Changing a minibinder against a Tse2 toxin domain

The target is the Tse2 ADP-ribosyltransferase toxin domain-containing protein from Caballeronia choica.

Target sequence: MSDKTKVDLFRSIHKTTPGFEHGPIVDDKAVIGVLYPDFEIRDLGRGKTRAADVETFTGDGGVKMVRTGGGTSLFDKAFALPGGTKFWYCFKIPTDTIIPDSLKVRFTDKNERFKANHYQIEVKTGTMSVDAMKGALDNMARNAIVRLVELGDIKPSVLVH

Starting minibinder: QIRENLTKEEAKELLMFYFDNEGNDVALLEKLKSKIPEFADKSDDDLYDVLEKALVKLFDTTDDEKYKKAIQKFFLEYAEYQEENQ

Backbone model:
């Protein structure tokens, strides 16, 4: 039996993120990639960079792999990030959302600045391909949509704001 | 008298200072304290709270797209660095 989330969790997406111009849910479906971590270091400009959220490496046959230990940031509070609803979308993963067998959700720490508990969606054990992790994350987002529909929370443009 | 908020012009000035100094958070907070002596005893968290409130207000009230874009980028950069808390 698959594990399930134990609390409501929220994925923050900055409103300027490419591909999310219409929010994290379009036509009652999660936008592909809503739960993806940063797989690559990002250049923020002006000499600033942001580390990747996960460690990747090239495995057998040239397959791009991801190692457990890092992952997709979630908070247990909607709009926990600075600037709130003006700058962020939140994608809700309600309590009892099925977690794909290859993934886990781990509590990492309490963020005192944002006054919320921080969690990560991680590779459950060892390694998996980047493409497999993406597929599992999209399945998890779909499982969250199923729960939102069951709870009566989902309607066009109805998300936590 | 205890000053609680930044003016619109002070918020603009601090925002531009942040980007002119390559997004240096330490320099930004020192500039804030030196420019506004009433804030000299505030913690870094309190200084960020004051700045965040002022920048949200500036975003809502300005017609200048330069400032709107800069504020969006400020909040993205700030959140990204804070999320690196492990």
């Amino acid at each position: 039996m698959s594990d399930k989330t134990k609390v409501d969790l929220f994925r923050s997406i900055h409103k300027t993120t490419p591909g999310f111009e219409h929010g994290p849910i379009v036509d009652d479906k999660a936008v592909i990639g809503v739960l993806y971590p940063d797989f690559e270091i990002r250049d923020l400009g002006r000499g600033k960079t942001r580390a990747a959220d996960v460690e990747t490496f090239t495995g057998d046959g040239g397959v791009k792999m991801v190692r457990t230990g890092g992952g997709t940031s979630l908070f247990d509070k909607a709009f926990a990030l600075p600037g709130g609803t003006k700058f962020w979308y939140c994608f809700k993963i309600p309590t009892d959302t099925i977690i794909p067998d290859s993934l886990k959700v781990r509590f990492t720490d309490k963020n005192e600045r944002f006054k919320a508990n921080h969690y990560q969606i991680e590779v459950k054990t060892g390694t998996m391909s980047v493409d497999a992790m993406k597929g599992a994350l999209d399945n998890m987002a779909r499982n969250a949509i199923v729960r939102l529909v069951e709870l009566g929370d989902i309607k066009p443009s109805v998300l936590v704001h | 008298q205890i000053r609680e908020n930044l003016t619109k012009e002070e918020a603009k000035e601090l925002l531009m200072f942040y980007f002119d100094n390559e997004g240096n958070d330490v320099a930004l907070l020192e500039k804030l304290k030196s420019k506004i002596p009433e804030f000299a005893d505030k913690s870094d968290d309190d200084l960020y709270d004051v700045l965040e409130k002022a920048l949200v207000k500036l975003f809502d009230t300005t017609d200048d797209e330069k400032y709107k874009k800069a504020i969006q980028k400020f909040f993205l950069e700030y959140a990204e660095y804070q999320e690196e808390n492990q």

All structures and binding effects here are model predictions, and experiments might show something different.

Trial 1 changes the binder's Phe75→Val, which is predicted to be very harmful. Phe75, in helix 4, lies against the target's Pro82, Gly83 and Phe87, and with valine the binder has no reliable modelled position. A broad aromatic ring probably covers this nonpolar loop surface in a way that a short, branched side chain cannot.

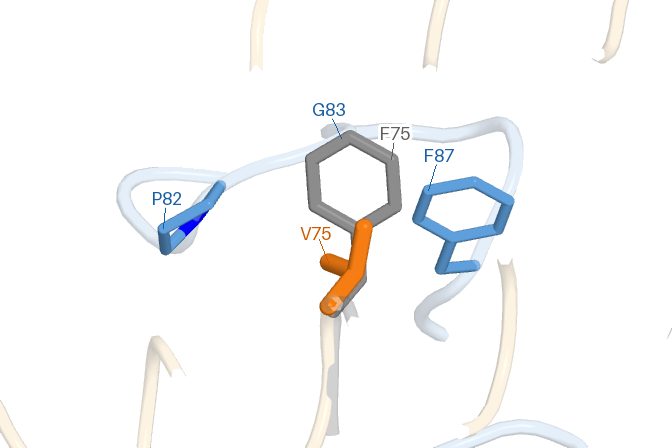
Phe75→Val beside the target's Pro82, Gly83 and Phe87, with the old side chain gray, the new one orange and target residues blue. Throughout, dashed lines are the polar contacts of just the one model drawn; the text counts only contacts that most of the models share.

Trial 2 makes Asp60→Gly/Phe75→Leu and is far inferior by the score. The binder loses the ring at 75 along with helix 3's Asp60, which forms a salt bridge with the target's Lys86, and its placement becomes uncertain. Leucine may cover the loop poorly and glycine may loosen the helix, but the two effects cannot be separated.

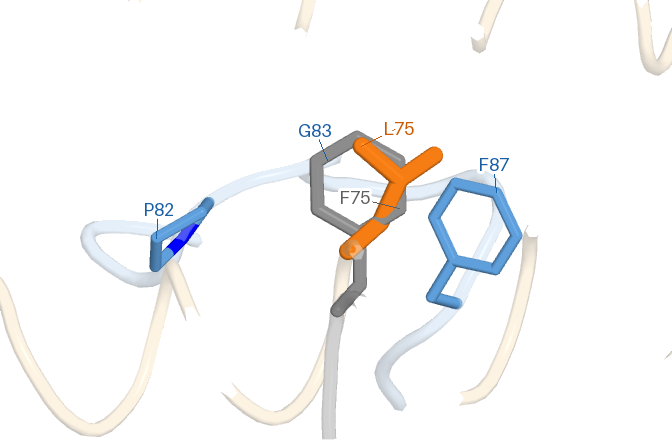
Phe75→Leu, overlaid on the earlier pose, with the target's Pro82, Gly83 and Phe87.

In trial 3, Glu77→Asp is predicted to be deleterious. From helix 4, Glu77 pairs with the target's Arg46 and Lys48, whereas the aspartate variant cannot be docked with confidence. The charge is the same, so losing one methylene of reach is a likely cause.

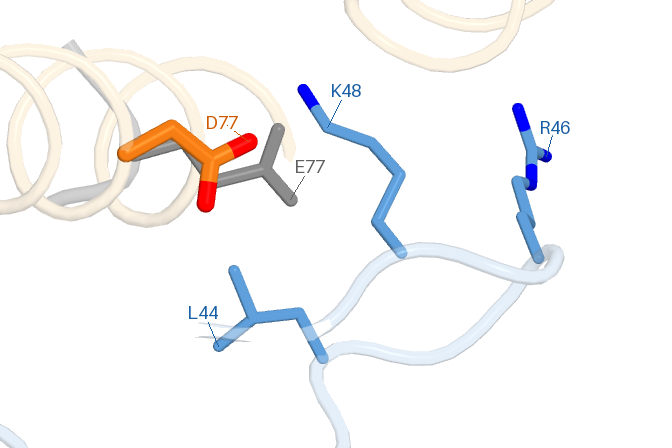
Glu77→Asp near the target's Leu44, Arg46 and Lys48.

Trial 4, Tyr18→His, is predicted to be harmful. The helix 1 tyrosine hydrogen-bonds to the target's Lys48, while the shorter histidine holds no lasting contact. The binder's Glu22 gains a backbone hydrogen bond to that lysine, apparently without making up the loss.

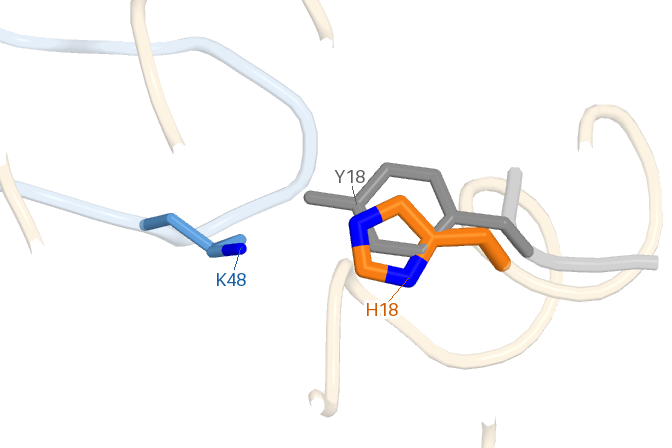
Tyr18→His and the target's Lys48.

Trial 5 makes Val56→Ala, which is predicted to be beneficial. Both side chains rest against the target's Lys86 from helix 3, but now the binder's Phe59 also touches that lysine, and its Glu84 pairs with the target's Arg50. Alanine favors helices, and its small size may let the surfaces settle closer. This design becomes the baseline.

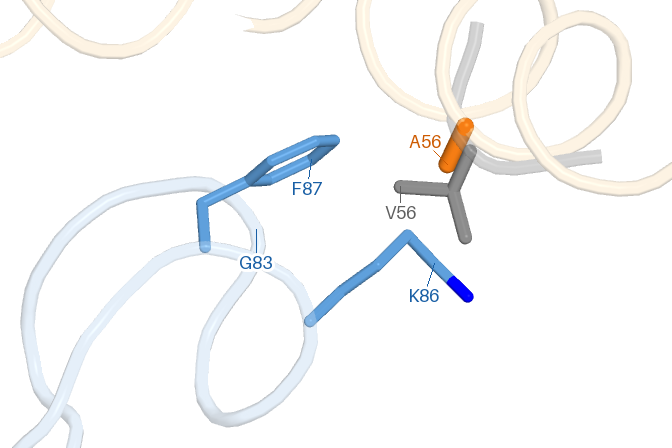
Val56→Ala with the target's Gly83, Lys86 and Phe87.

Trial 6 brings Phe19→Gln/Leu76→Pro, a pair predicted to be highly deleterious. In the baseline, Phe19 of helix 1 leans on the target's Arg46, and Leu76 of helix 4 meets the target's His14 and Trp88. The variant finds no dependable binding mode. Glutamine gives up an aromatic face and proline interrupts helical hydrogen bonding, so either could contribute.

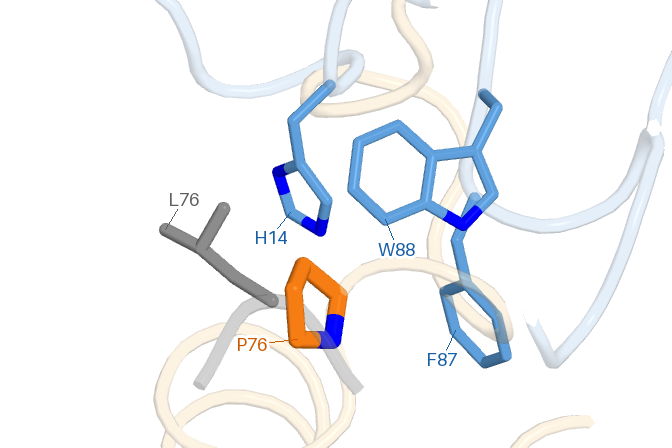
Leu76→Pro, overlaid on the earlier pose, with the target's His14, Phe87 and Trp88.

Trial 7, Met16→Gln/Gln82→Met, is far superior by the score. Position 16, in helix 1, has no persistent target contact before or after. In helix 4, Gln82 lies against the target's Arg113 and Phe114, and methionine keeps these while reaching the target's Pro82. A flexible nonpolar chain plausibly suits the rings and the arginine's hydrocarbon stem, although neither change is tested alone.

The binder also shifts. Its Asn24 and Asp25 engage the target's Arg46 as Phe19 leaves it, and its Asp45 replaces Asp49 and Glu52 in pairing with the target's Arg113. Both changes enter the baseline.

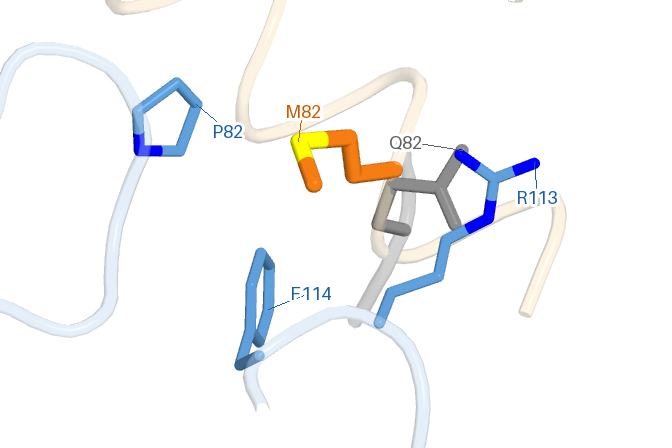
Gln82→Met among the target's Pro82, Arg113 and Phe114.

For trial 8, the change is Glu84→Ile, and the prediction is that it is very harmful. In this baseline Glu84, late in helix 4, forms a salt bridge with the target's Lys48. Isoleucine leaves the complex poorly defined, perhaps because it offers no negative charge to this basic patch.

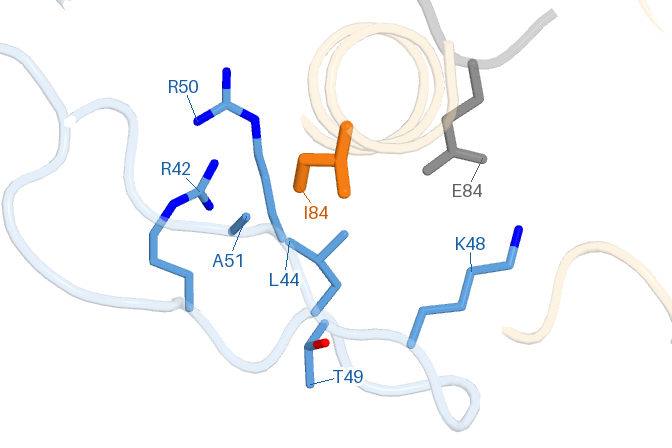
Glu84→Ile, overlaid on the earlier pose, near the target's Arg42, Lys48 and Arg50.

Trial 9 combines Phe75→Arg/Glu83→Pro and is predicted to be strongly deleterious. The binder's Phe75 covers the target's Pro82, Gly83 and Phe87, and its Glu83 touches the target's Phe114. With both replaced, no convincing arrangement emerges. A charge on the nonpolar patch and a proline in helix 4 are each plausible causes.

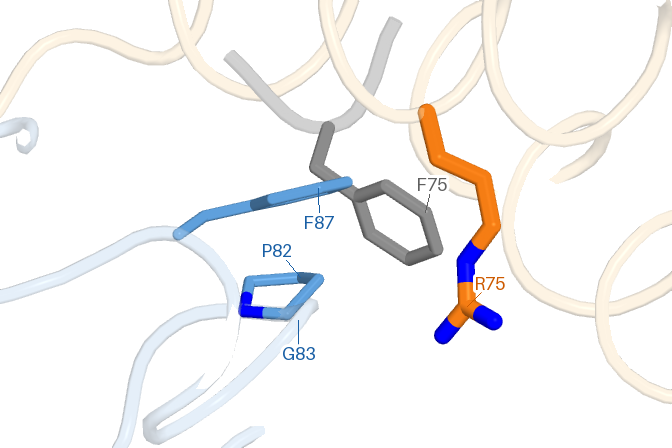
Phe75→Arg against the target's Pro82, Gly83 and Phe87.

Trial 10, Phe59→Met/Glu80→Asp, falls far below the baseline by the score. In helix 3, methionine keeps Phe59's contacts with the target's Lys86 and Phe87. In helix 4, Glu80 bridges to the target's Arg42 and Arg46 and touches Leu44, whereas aspartate pairs only with Arg50. The binder's Asp25 also switches from the target's Arg46 to Lys48. The shorter acid may disturb this charge network, though losing the ring at 59 could matter too.

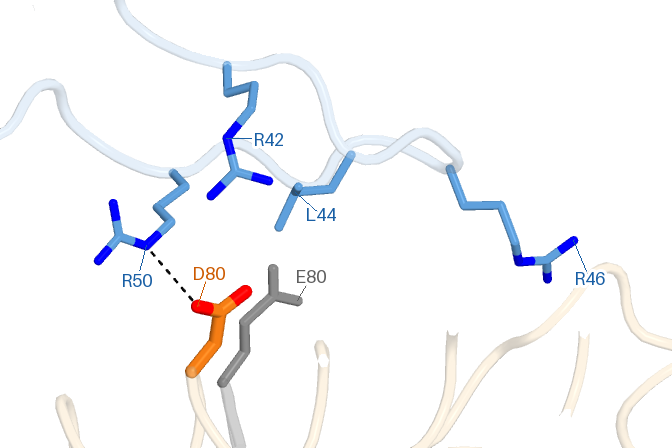
Glu80→Asp among the target's Arg42, Leu44, Arg46 and Arg50.

In trial 11, Asn24→Val/Asn85→Asp is predicted to be very harmful. The binder's Asn24, in a loop, touches the target's Arg46, and its Asn85, ending helix 4, makes a backbone hydrogen bond with the target's Arg113. Neither replacement keeps a stable contact. The binder moves, gaining some packing elsewhere, but its Asp25 and Glu77 lose their salt bridges to Arg46. Releasing that arginine may account for the decline, but which change is responsible is unclear.

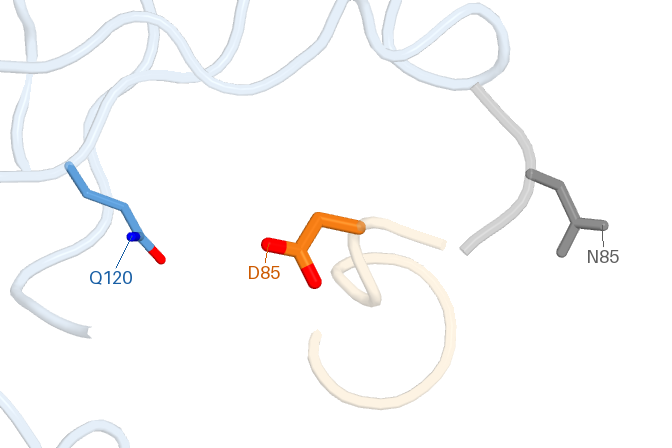
Asn85→Asp near the target's Gln120, with the old binder overlaid on the new pose.

Trial 12 makes Asp25→Tyr/Ala79→Leu, which is far inferior by the score. Asp25, in helix 2, pairs with the target's Arg46, and Ala79, in helix 4, sits against the target's Pro82 and Trp88. The variant has no trustworthy docking position. Leucine may be too large for the space at 79, but this pair alone cannot establish that.

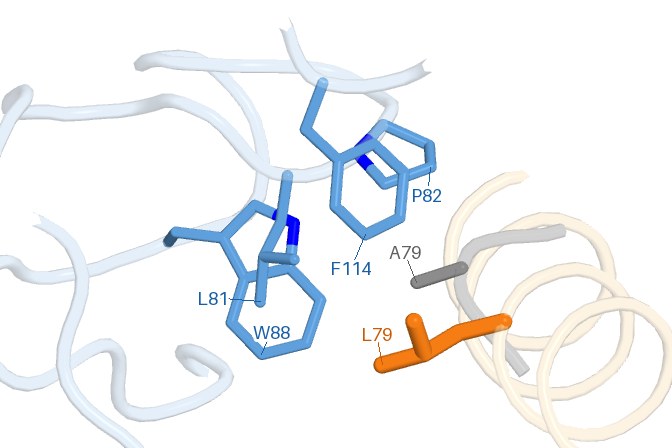
Ala79→Leu with the target's Leu81, Pro82, Trp88 and Phe114.

Trial 13 changes Asp25→Leu, and this is predicted to be helpful. The salt bridge to the target's Arg46 disappears, and leucine makes no regular target contact. The binder shifts, and some contacts go, including Asn24's with that arginine. In exchange, its Phe19 returns to Arg46, Gly23 makes a backbone hydrogen bond to the target's Lys48, and Asp49 pairs again with the target's Arg113. The benefit seems indirect, and it shows that a salt bridge can be dispensable. Leu25 joins the baseline.

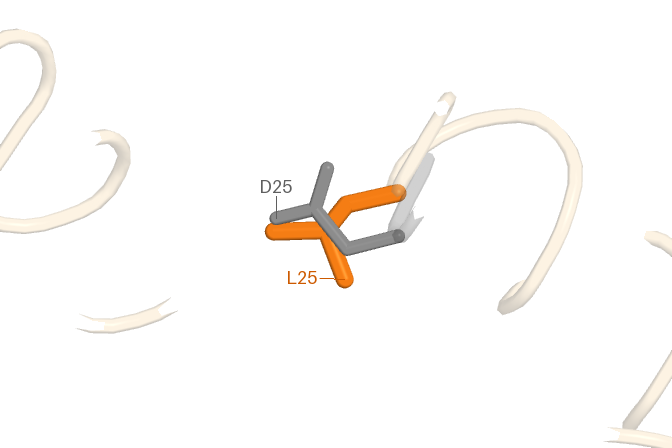
Asp25→Leu, with the old binder overlaid on the new pose and no target residue near enough to draw.

Trial 14 makes Leu76→Pro alone, and it is predicted to be highly deleterious. Proline still touches the target's His14 but loses leucine's contact with Trp88. Along helix 4, Ala79 gains the target's Pro82, but Gln72, Tyr78 and Glu83 lose contacts with the target's Phe87, Arg113 and Arg50, respectively. This spread suggests a distorted helix, which could also contribute to the result of trial 6.

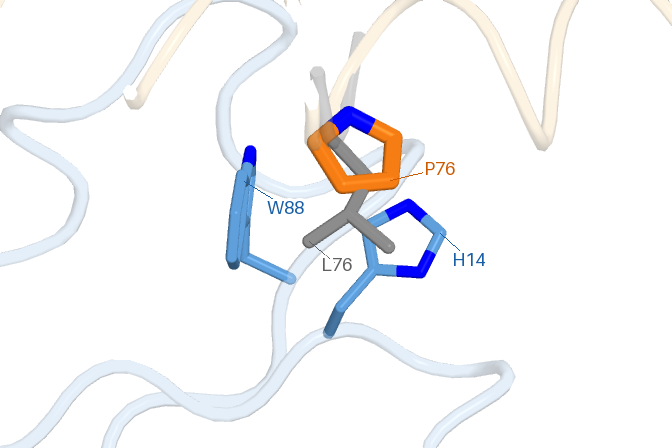
Leu76→Pro beside the target's His14 and Trp88.

In trial 15, Ala79→Gln is predicted to be very harmful. The alanine nestles against the target's Leu81 and Trp88, and with glutamine the binder cannot be placed reliably. Together with the leucine variant in trial 12, this suggests little room for a larger side chain, whether polar or nonpolar.

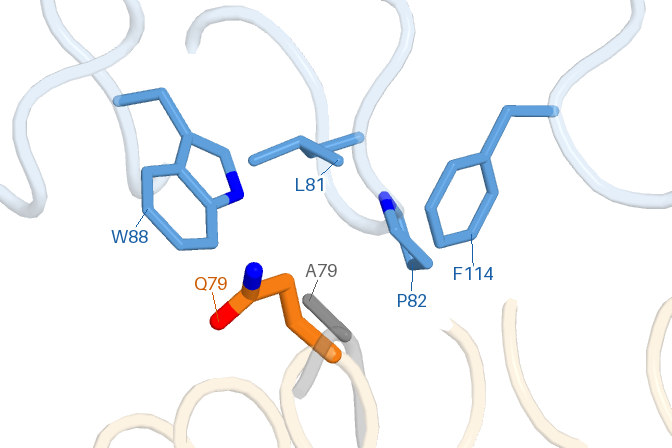
Ala79→Gln with the target's Leu81, Pro82, Trp88 and Phe114.

The best design is the baseline from trial 13, carrying Met16→Gln/Asp25→Leu/Val56→Ala/Gln82→Met. It is far superior to the start by the score, and its interface is predicted with confidence.

Final sequence: QIRENLTKEEAKELLQFYFDNEGNLVALLEKLKSKIPEFADKSDDDLYDVLEKALAKLFDTTDDEKYKKAIQKFFLEYAEYMEENQ

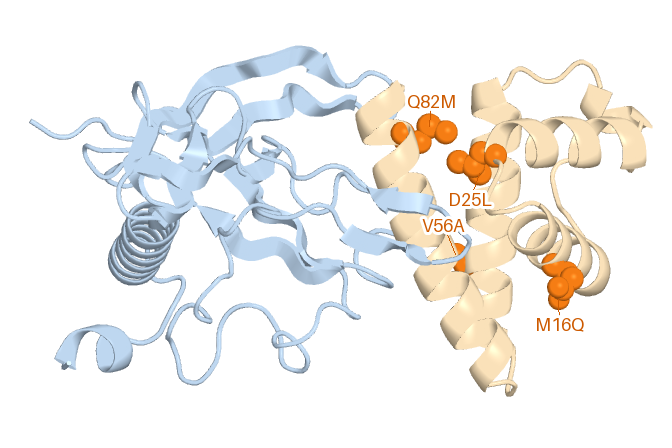
The whole final complex, with the target pale blue, the binder pale orange and side chains that differ from the start as orange spheres.

The predictions favor an unbroken helix 4 with a closely fitted nonpolar face. That means aromatic Phe75 on the target's Pro82, Gly83 and Phe87, Leu76 against its His14 and Trp88, and small Ala79 by its Leu81 and Trp88. Met82 appears to suit the target's Arg113 and Phe114, though it was only introduced together with Gln16. On helix 3, alanine is preferred to valine at 56, beside the target's Lys86.

Around this core, the predictions favor acids facing the target's basic residues. The binder's Glu77 reaches Arg46, Glu80 reaches Arg42 and Arg50, and Glu83 and Glu84 reach Arg50. From helix 3, Asp60 meets the target's Lys86, while Asp45, Asp49 and Glu52 meet its Arg113. Position 25 needs no acid, and position 18 does better with tyrosine than histidine. The changes to avoid are losing the ring at 75, enlarging 79, putting proline into helix 4, shortening Glu77 and possibly Glu80, and making 84 nonpolar.